# Designing a minibinder against a Parcubacteria phosphoglycerate mutase

The binder covers a patch of phosphoglycerate mutase from the Parcubacteria group where an exposed strand runs between helices and loops, with aromatic side chains set among many lysines and arginines.

Target sequence: MRNKYILMRHGETKYQANKSNILYPQKEQFSLPITKRAEKGIKQTAKKFKSVDLIFASDYYRTKQTANIVAKKLGKKVFFDKRLRDTNFGIFSGKPDPEHREYFSSKMQRFSKRPPGGDSWRDIKKRAVDFIKEIDKKYKDKTILIVSHADPLWLLAGYIKGLKEKQLLEKRNPKQLWLEVGQIIKP

Starting binder, 64 residues: MLDPNDPKYAPFAAEAREALAELVAGTKVTSPIGVDVAADDGNYVVLELEPDGEQTLYIEENKN

Co-folded model of the target and the binder:
């Protein structure tokens, strides 16, 4: 990679605050805000950034809100790109998470199998990696913040580190490459 | 419902156009992209660009 990447997951929404097991409904992606607690936490996190040249985000409201809080502190603009969107859960959008999990015979199957109308992990990786390759070709020696969702960021981290799918799945946890809300990593 | 052509948004729309033009300079746009610019009223002036060159300007109300 020709640039330094900082990966940040959007702040807490009501679904984390209420410990909901509902997969995000598609109708809420452009209206669902982060919590007021998340706003305060992101403002504190933003104070810790020393140098960020460019900020890119998913165009979902929660990621744009998170990115704009950081951008305001740093005097930067937020560019958004649809390739950074969260997993499309297809027919399971708005449903309890266990219904989606039970659709698959294993977590490894999620790399290749799509829920009807939705994304596999390879689908997400393809669009997210297409984005970062384009940005890495255009810019050199920049520090670039990417504000997105847990699965796209986890897949991007795997790509940056050169991990194979099995290795990446072994690192799918909050202590390694699967970010909690509001957290950052520098892969 | 908010009118992006309201004069109070004009400087922020100009800023959005300049920023997006700089981002895409010398490249072929292959995916929809855009930029948010914070306006003085707390809302966002949003400019989107499609691969076919179509631009859409709108106001995103700040719900927080």
């Amino acid at each position: 990679m020709r640039n330094k990447y900082i990966l940040m997951r959007h702040g807490e929404t009501k679904y984390q605050a209420n410990k909901s097991n509902i997969l995000y409904p598609q109708k809420e992606q452009f209206s669902l805000p982060i919590t007021k607690r998340a706003e305060k936490g992101i403002k504190q996190t933003a104070k810790k950034f020393k140098s960020v040249d460019l900020i890119f985000a998913s165009d979902y409201y929660r990621t744009k809100q998170t990115a704009n809080i950081v951008a305001k502190k740093l005097g930067k603009k937020v560019f958004f790109d649809k390739r950074l969107r969260d997993t499309n859960f297809g027919i399971f959008s708005g449903k309890p998470d266990p219904e989606h999990r039970e659709y698959f015979s294993s977590k490894m199957q999620r790399f290749s199998k799509r829920p009807p109308g939705g994304d596999s992990w390879r689908d997400i990786k393809k669009r997210a990696v297409d984005f970062i390759k384009e940005i890495d070709k255009k810019y050199k020696d920049k520090t670039i913040l990417i504000v997105s969702h847990a699965d796209p960021l986890w897949l991007l981290a795997g790509y940056i580190k050169g991990l194979k799918e099995k290795q990446l799945l072994e690192k799918r946890n909050p202590k390694q490459l699967w970010l909690e809300v509001g957290q950052i990593i520098k892969p | 419902m908010l009118d992006p052509n309201d004069p109070k948004y004009a400087p922020f729309a100009a800023e959005a156009r300049e920023a997006l033009a700089e981002l895409v300079a010398g490249t072929k746009v292959t995916s929809p992209i855009g930029v948010d610019v914070a306006a003085d009223d707390g809302n966002y002036v949003v400019l989107e660009l499609e691969p076919d060159g179509e631009q859409t300007l709108y106001i995103e109300e700040n719900k927080n």

The binder's first strand pairs with target residues V78 to F80, its helix lies over target K77 and F79, and its later strands reach target F80, Y61 and K64. Each variant is built on the incumbent, the best design so far, and compared with it. All structures and outcomes here are computed predictions, plausible but untested by experiment.

## S31F+Y44A

Binder S31, in a loop, rests against target R83, while Y44, on the second strand, meets target N68. Replacing both leaves predicted binding about the same, and the incumbent stays. F31 still lies against R83, and A44 makes no lasting contact. Either neither side chain matters much, or their effects cancel.

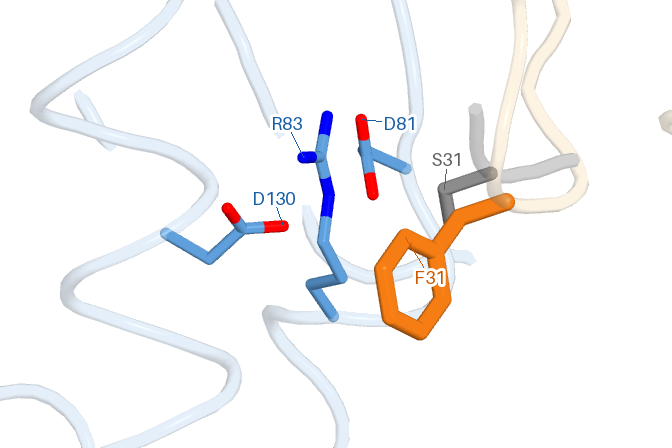
S31F near target D81, R83 and D130, with the old side chain gray, the new one orange and target residues blue. Each close-up shows one of several predicted models, with close polar atoms joined by dashes; some don't hold up in repeat predictions, and the text doesn't count them.

## P32A

Binder P32 sits just before the first strand and touches target K82. Alanine here is predicted to strengthen binding greatly, and the variant becomes the incumbent. A32 keeps the contact and adds a hydrogen bond between its backbone and that of K82, while binder V35 gains contact with target K77. Proline has no amide hydrogen to donate, so removing it probably lets the strand pairing extend.

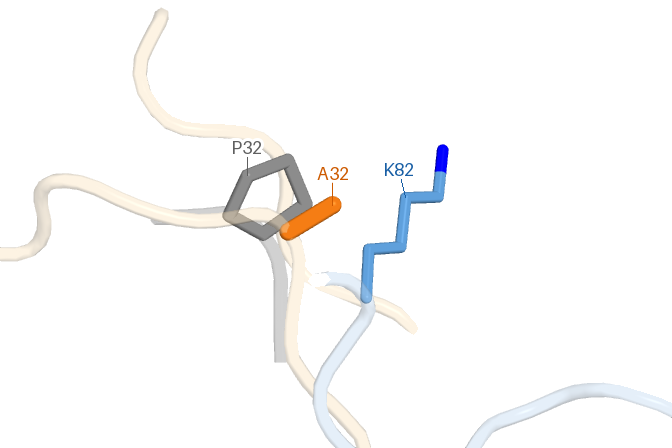
P32A beside target K82.

## D36E+V37I

Binder D36, on the first strand, forms a salt bridge with target K64, hydrogen-bonds to N68, pairs with the V78 backbone and touches F80. Its neighbor V37 only grazes target K77. The variant is predicted to weaken binding and is dropped. E36 retains all the aspartate's interactions and also leans on K64, and I37 meets K77 more fully, so the contacts do not explain the decline.

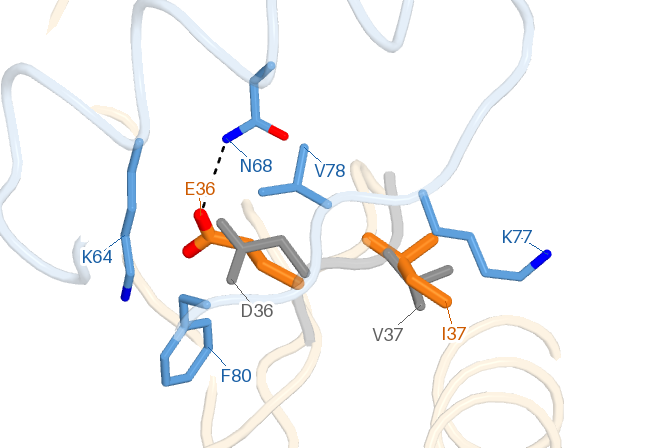
D36E+V37I with target K64, N68, K77, V78 and F80.

## T30V+E50I

Binder T30, in the loop before the first strand, brushes target R83 and E134, and E50, on the second strand, forms a salt bridge with target K82. Together the replacements are predicted to weaken binding sharply. The binder can no longer be placed reliably. Both put hydrophobic groups beside charged target residues, a plausible cost, though their shares cannot be separated.

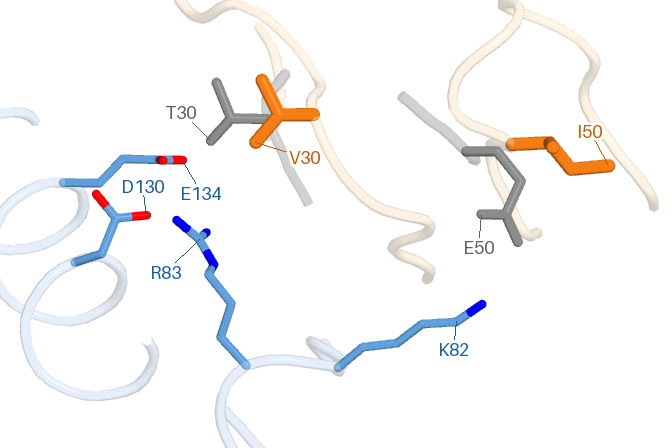
T30V+E50I with target K82, R83, D130 and E134.

## D36E

This variant changes only binder D36, the partner of target K64, N68, V78 and F80. Predicted binding weakens, so A32 remains the only replacement carried forward. Glutamate again keeps every partner. Its extra methylene may cost flexibility or strain the geometry where aspartate already reaches, and it could account for the decline with D36E+V37I.

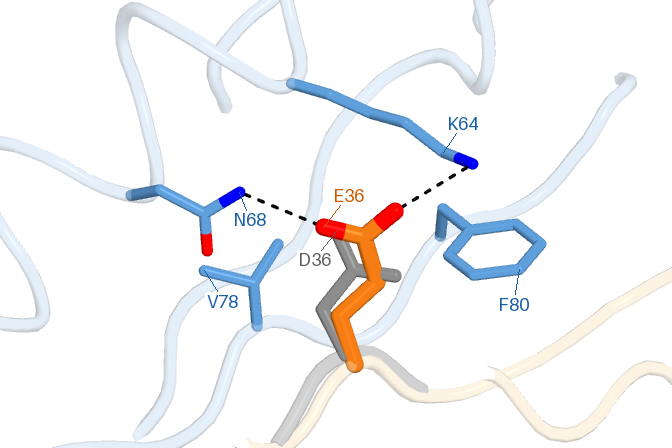
D36E among target K64, N68, V78 and F80.

## T27N+V35I

Binder T27, in a loop, lightly contacts target K138, and V35, on the first strand, sits against target K77 and F79. A large weakening of binding is predicted, and the incumbent holds. N27 and I35 have the same partners as before, leaving no clear cause. Isoleucine may crowd the paired strands, or asparagine may alter the loop.

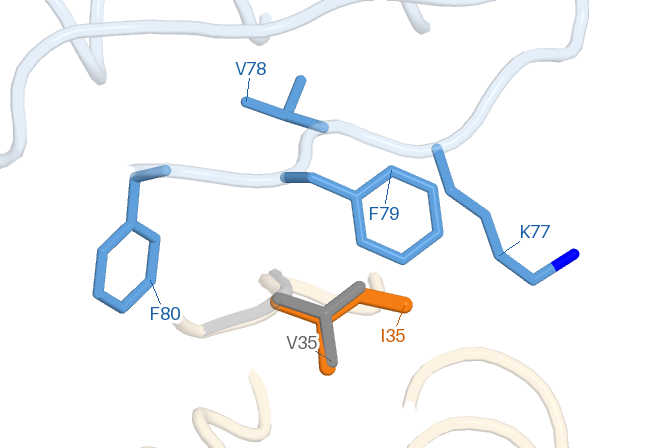
V35I with target K77, V78, F79 and F80.

## I33A+E60D

Binder I33, on the first strand, lies against target D81. E60, on the third, rests on target Y61 and forms a salt bridge with K64. Shortening both is predicted to weaken binding severely. A33 only skims F80 and D81, and D60 hardly reaches Y61 or K64. A hydrogen bond from binder S31 to target D81 also disappears, as does the bridge from binder E50 to target K82. Lost reach at either position could be responsible.

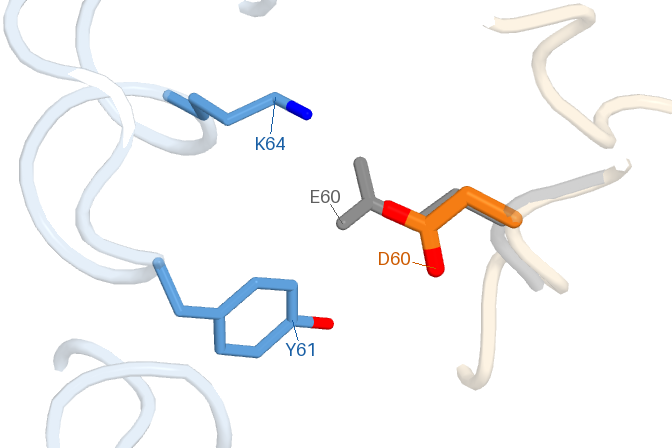
E60D beside target Y61 and K64.

## A32M+D36E

Binder A32 touches target K82 and bonds to its backbone, while D36 engages target K64, N68, V78 and F80. This pair is predicted to strengthen binding and becomes the incumbent. M32 preserves the backbone bond and extends to target D59 and F80, although binder E50 loses its bridge to K82. E36 behaves as before. Since D36E alone is unfavorable, the gain likely comes from methionine covering surface that alanine cannot reach.

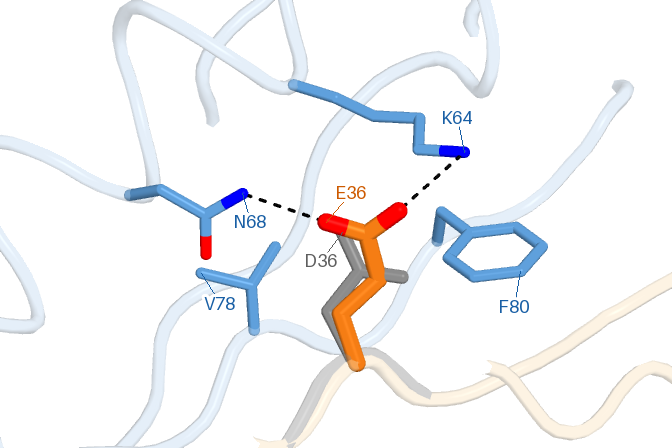
D36E with target K64, N68, V78 and F80.

## E48H+E60V

Binder E48, on the second strand, contacts target F80, and E60 engages target Y61 and K64. Binding is predicted to be much weaker with these replacements, and neither is kept. H48 still meets F80, but V60 loses touch with the target. As with I33A+E60D, a large decline accompanies loss of the salt bridge from position 60, which suggests, without isolating it, that this glutamate matters.

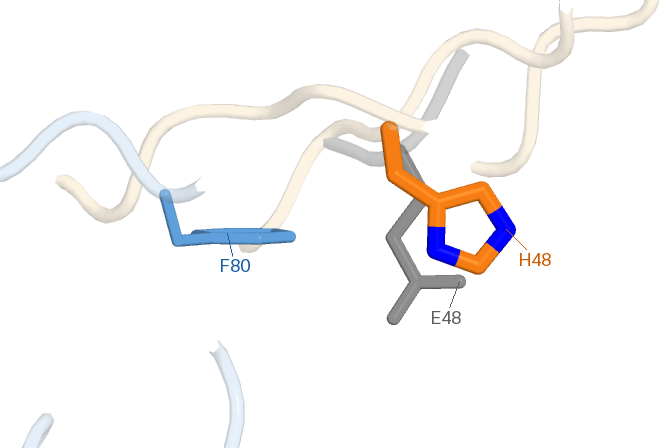
E48H beside target F80.

## E36D+E48V

The incumbent's E36 contacts target K64, N68, V78 and F80, and its E48 lies against the same F80. The variant is predicted to strengthen binding and takes over as incumbent. D36 keeps the salt bridge and hydrogen bonds, V48 rests on F80, and binder V37 gains contact with target K77. Restoring aspartate probably helps, given the result for D36E alone. Valine suits both a strand and an aromatic neighbor, but its own contribution is unknown.

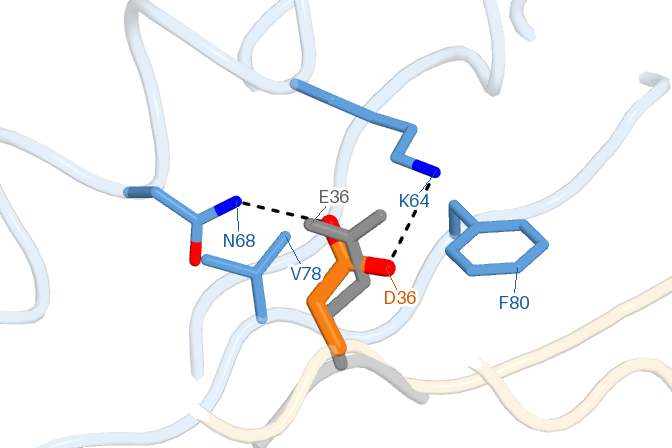
E36D with target K64, N68, V78 and F80.

## T30V+V46Y

Binder T30 now lies at the fringe of target R83, D130 and E134, while V46, on the second strand, touches target F80. The prediction is a steep weakening of binding, so the incumbent is unchanged. No dependable bound arrangement emerges. Tyrosine may be too bulky beside F80, but T30V is common to this variant and T30V+E50I, so it is also suspect.

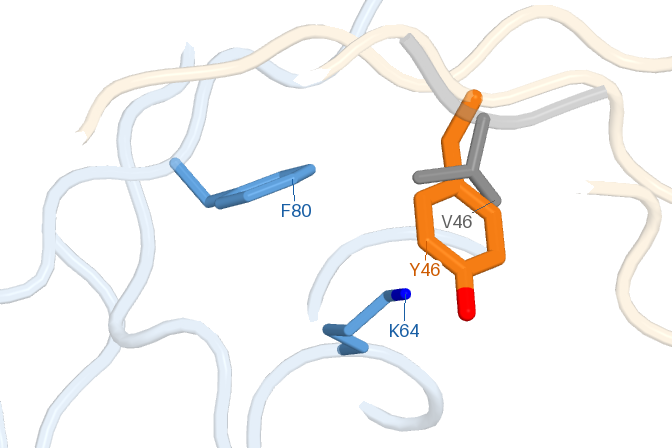
V46Y near target K64 and F80.

## E15T+L23Q

Both positions are on the binder's helix. E15 forms a salt bridge with target K77, while L23 nestles against target F56, F79 and Y139 and hydrogen-bonds to K138 through its backbone. The pair is predicted to weaken binding drastically and is discarded. The binder's position becomes uncertain. Threonine removes a complementary charge and glutamine brings a polar amide to an aromatic cluster, and either could unseat the helix.

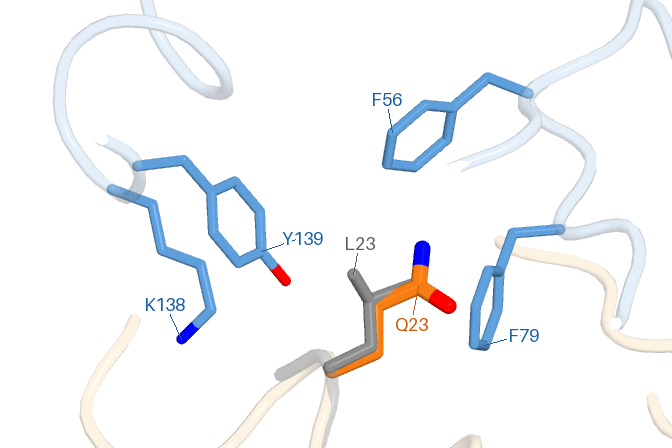
L23Q laid onto the incumbent's pose, with target F56, F79, K138 and Y139.

## G34K

Binder G34, within the first strand, makes a backbone hydrogen bond with the backbone of target F80. Lysine here is predicted to weaken binding greatly and is not retained. The model finds no convincing placement for the binder. Glycine probably permits a close approach that a long side chain blocks, and a positive charge near target K64 may add to the cost.

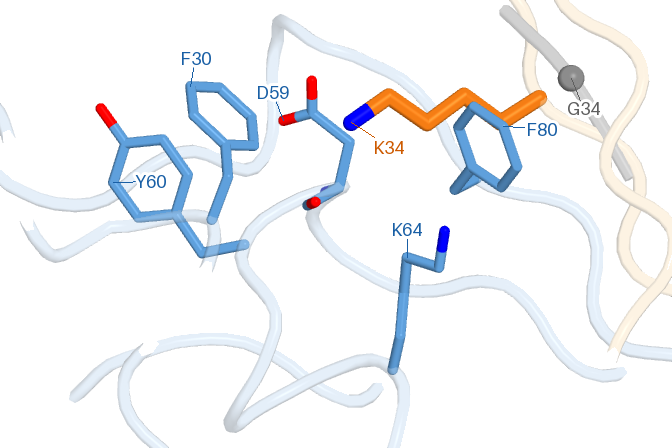
G34K laid onto the incumbent's pose, with target F30, D59, Y60, K64 and F80.

## V35T

Binder V35 lies against target K77 and F79. Threonine, similar in shape but polar, is predicted to weaken binding, and valine stays. T35 keeps F79 and hydrogen-bonds to the target V78 backbone, but gives up K77. Elsewhere, binder L23, A25 and M32 lose interactions with target Y139, K138 and F80, respectively, while binder T27, K63 and N64 gain peripheral ones. The new hydrogen bond apparently does not repay the lost nonpolar fit.

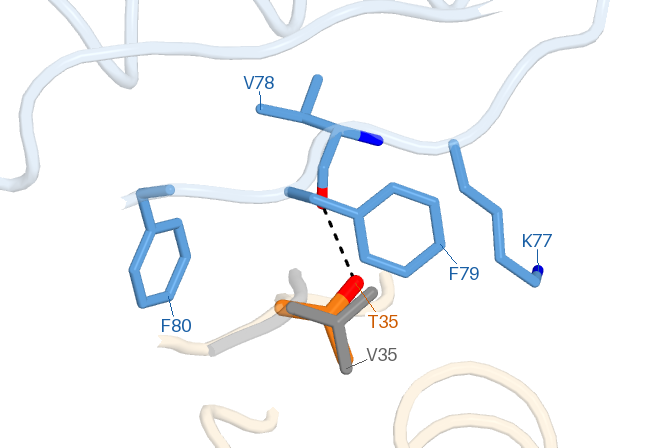
V35T with target K77, V78, F79 and F80.

## E22M+N62M

Binder E22, on the helix, only brushes target K138, and N62, in the terminal loop, has no persistent target partner. These replacements are predicted to weaken binding substantially and are dropped. The binder adopts a different pose, with M22 out of contact and M62 grazing target K107, L169 and R172. Added hydrophobic surface may favor another placement, but the original contacts give no clear explanation.

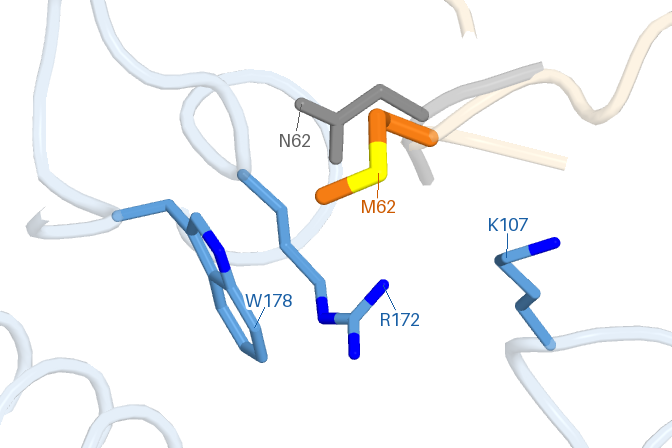
N62M near target K107, R172 and W178, with the old binder laid onto the new pose.

## The resulting design

The best design overall is the E36D+E48V variant, which differs from the start by P32M+E48V. It is predicted to bind much more strongly than the starting binder, and its interface is modelled with confidence.

Final sequence: MLDPNDPKYAPFAAEAREALAELVAGTKVTSMIGVDVAADDGNYVVLVLEPDGEQTLYIEENKN

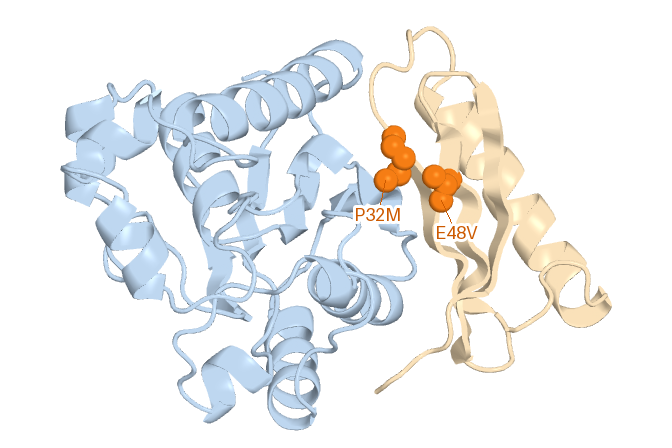
The final complex, with the target pale blue, the binder pale orange and side chains that differ from the start shown as orange spheres.

## What this target wants

The predictions favor a binder strand whose backbone pairs with target V78, F80 and K82. Along it, binder position 32 does best with a free backbone amide and a side chain, such as methionine, that reaches target F80. Position 34 favors glycine, 35 favors valine against target K77 and F79, and 36 favors aspartate between target K64 and N68. Proline at 32, lysine at 34, threonine at 35 and glutamate at 36 are best avoided.

Evidence for the surrounding positions comes from paired replacements and is less certain. It favors nonpolar side chains on the target's aromatics, with binder L23 against F56, F79 and Y139, and V46 and V48 against F80. It also favors binder glutamates at 15 and 60, reaching target K77 and K64, and keeping binder T30 and I33. Hydrophobic replacements at the polar rim call for caution, even where the original residue makes little contact.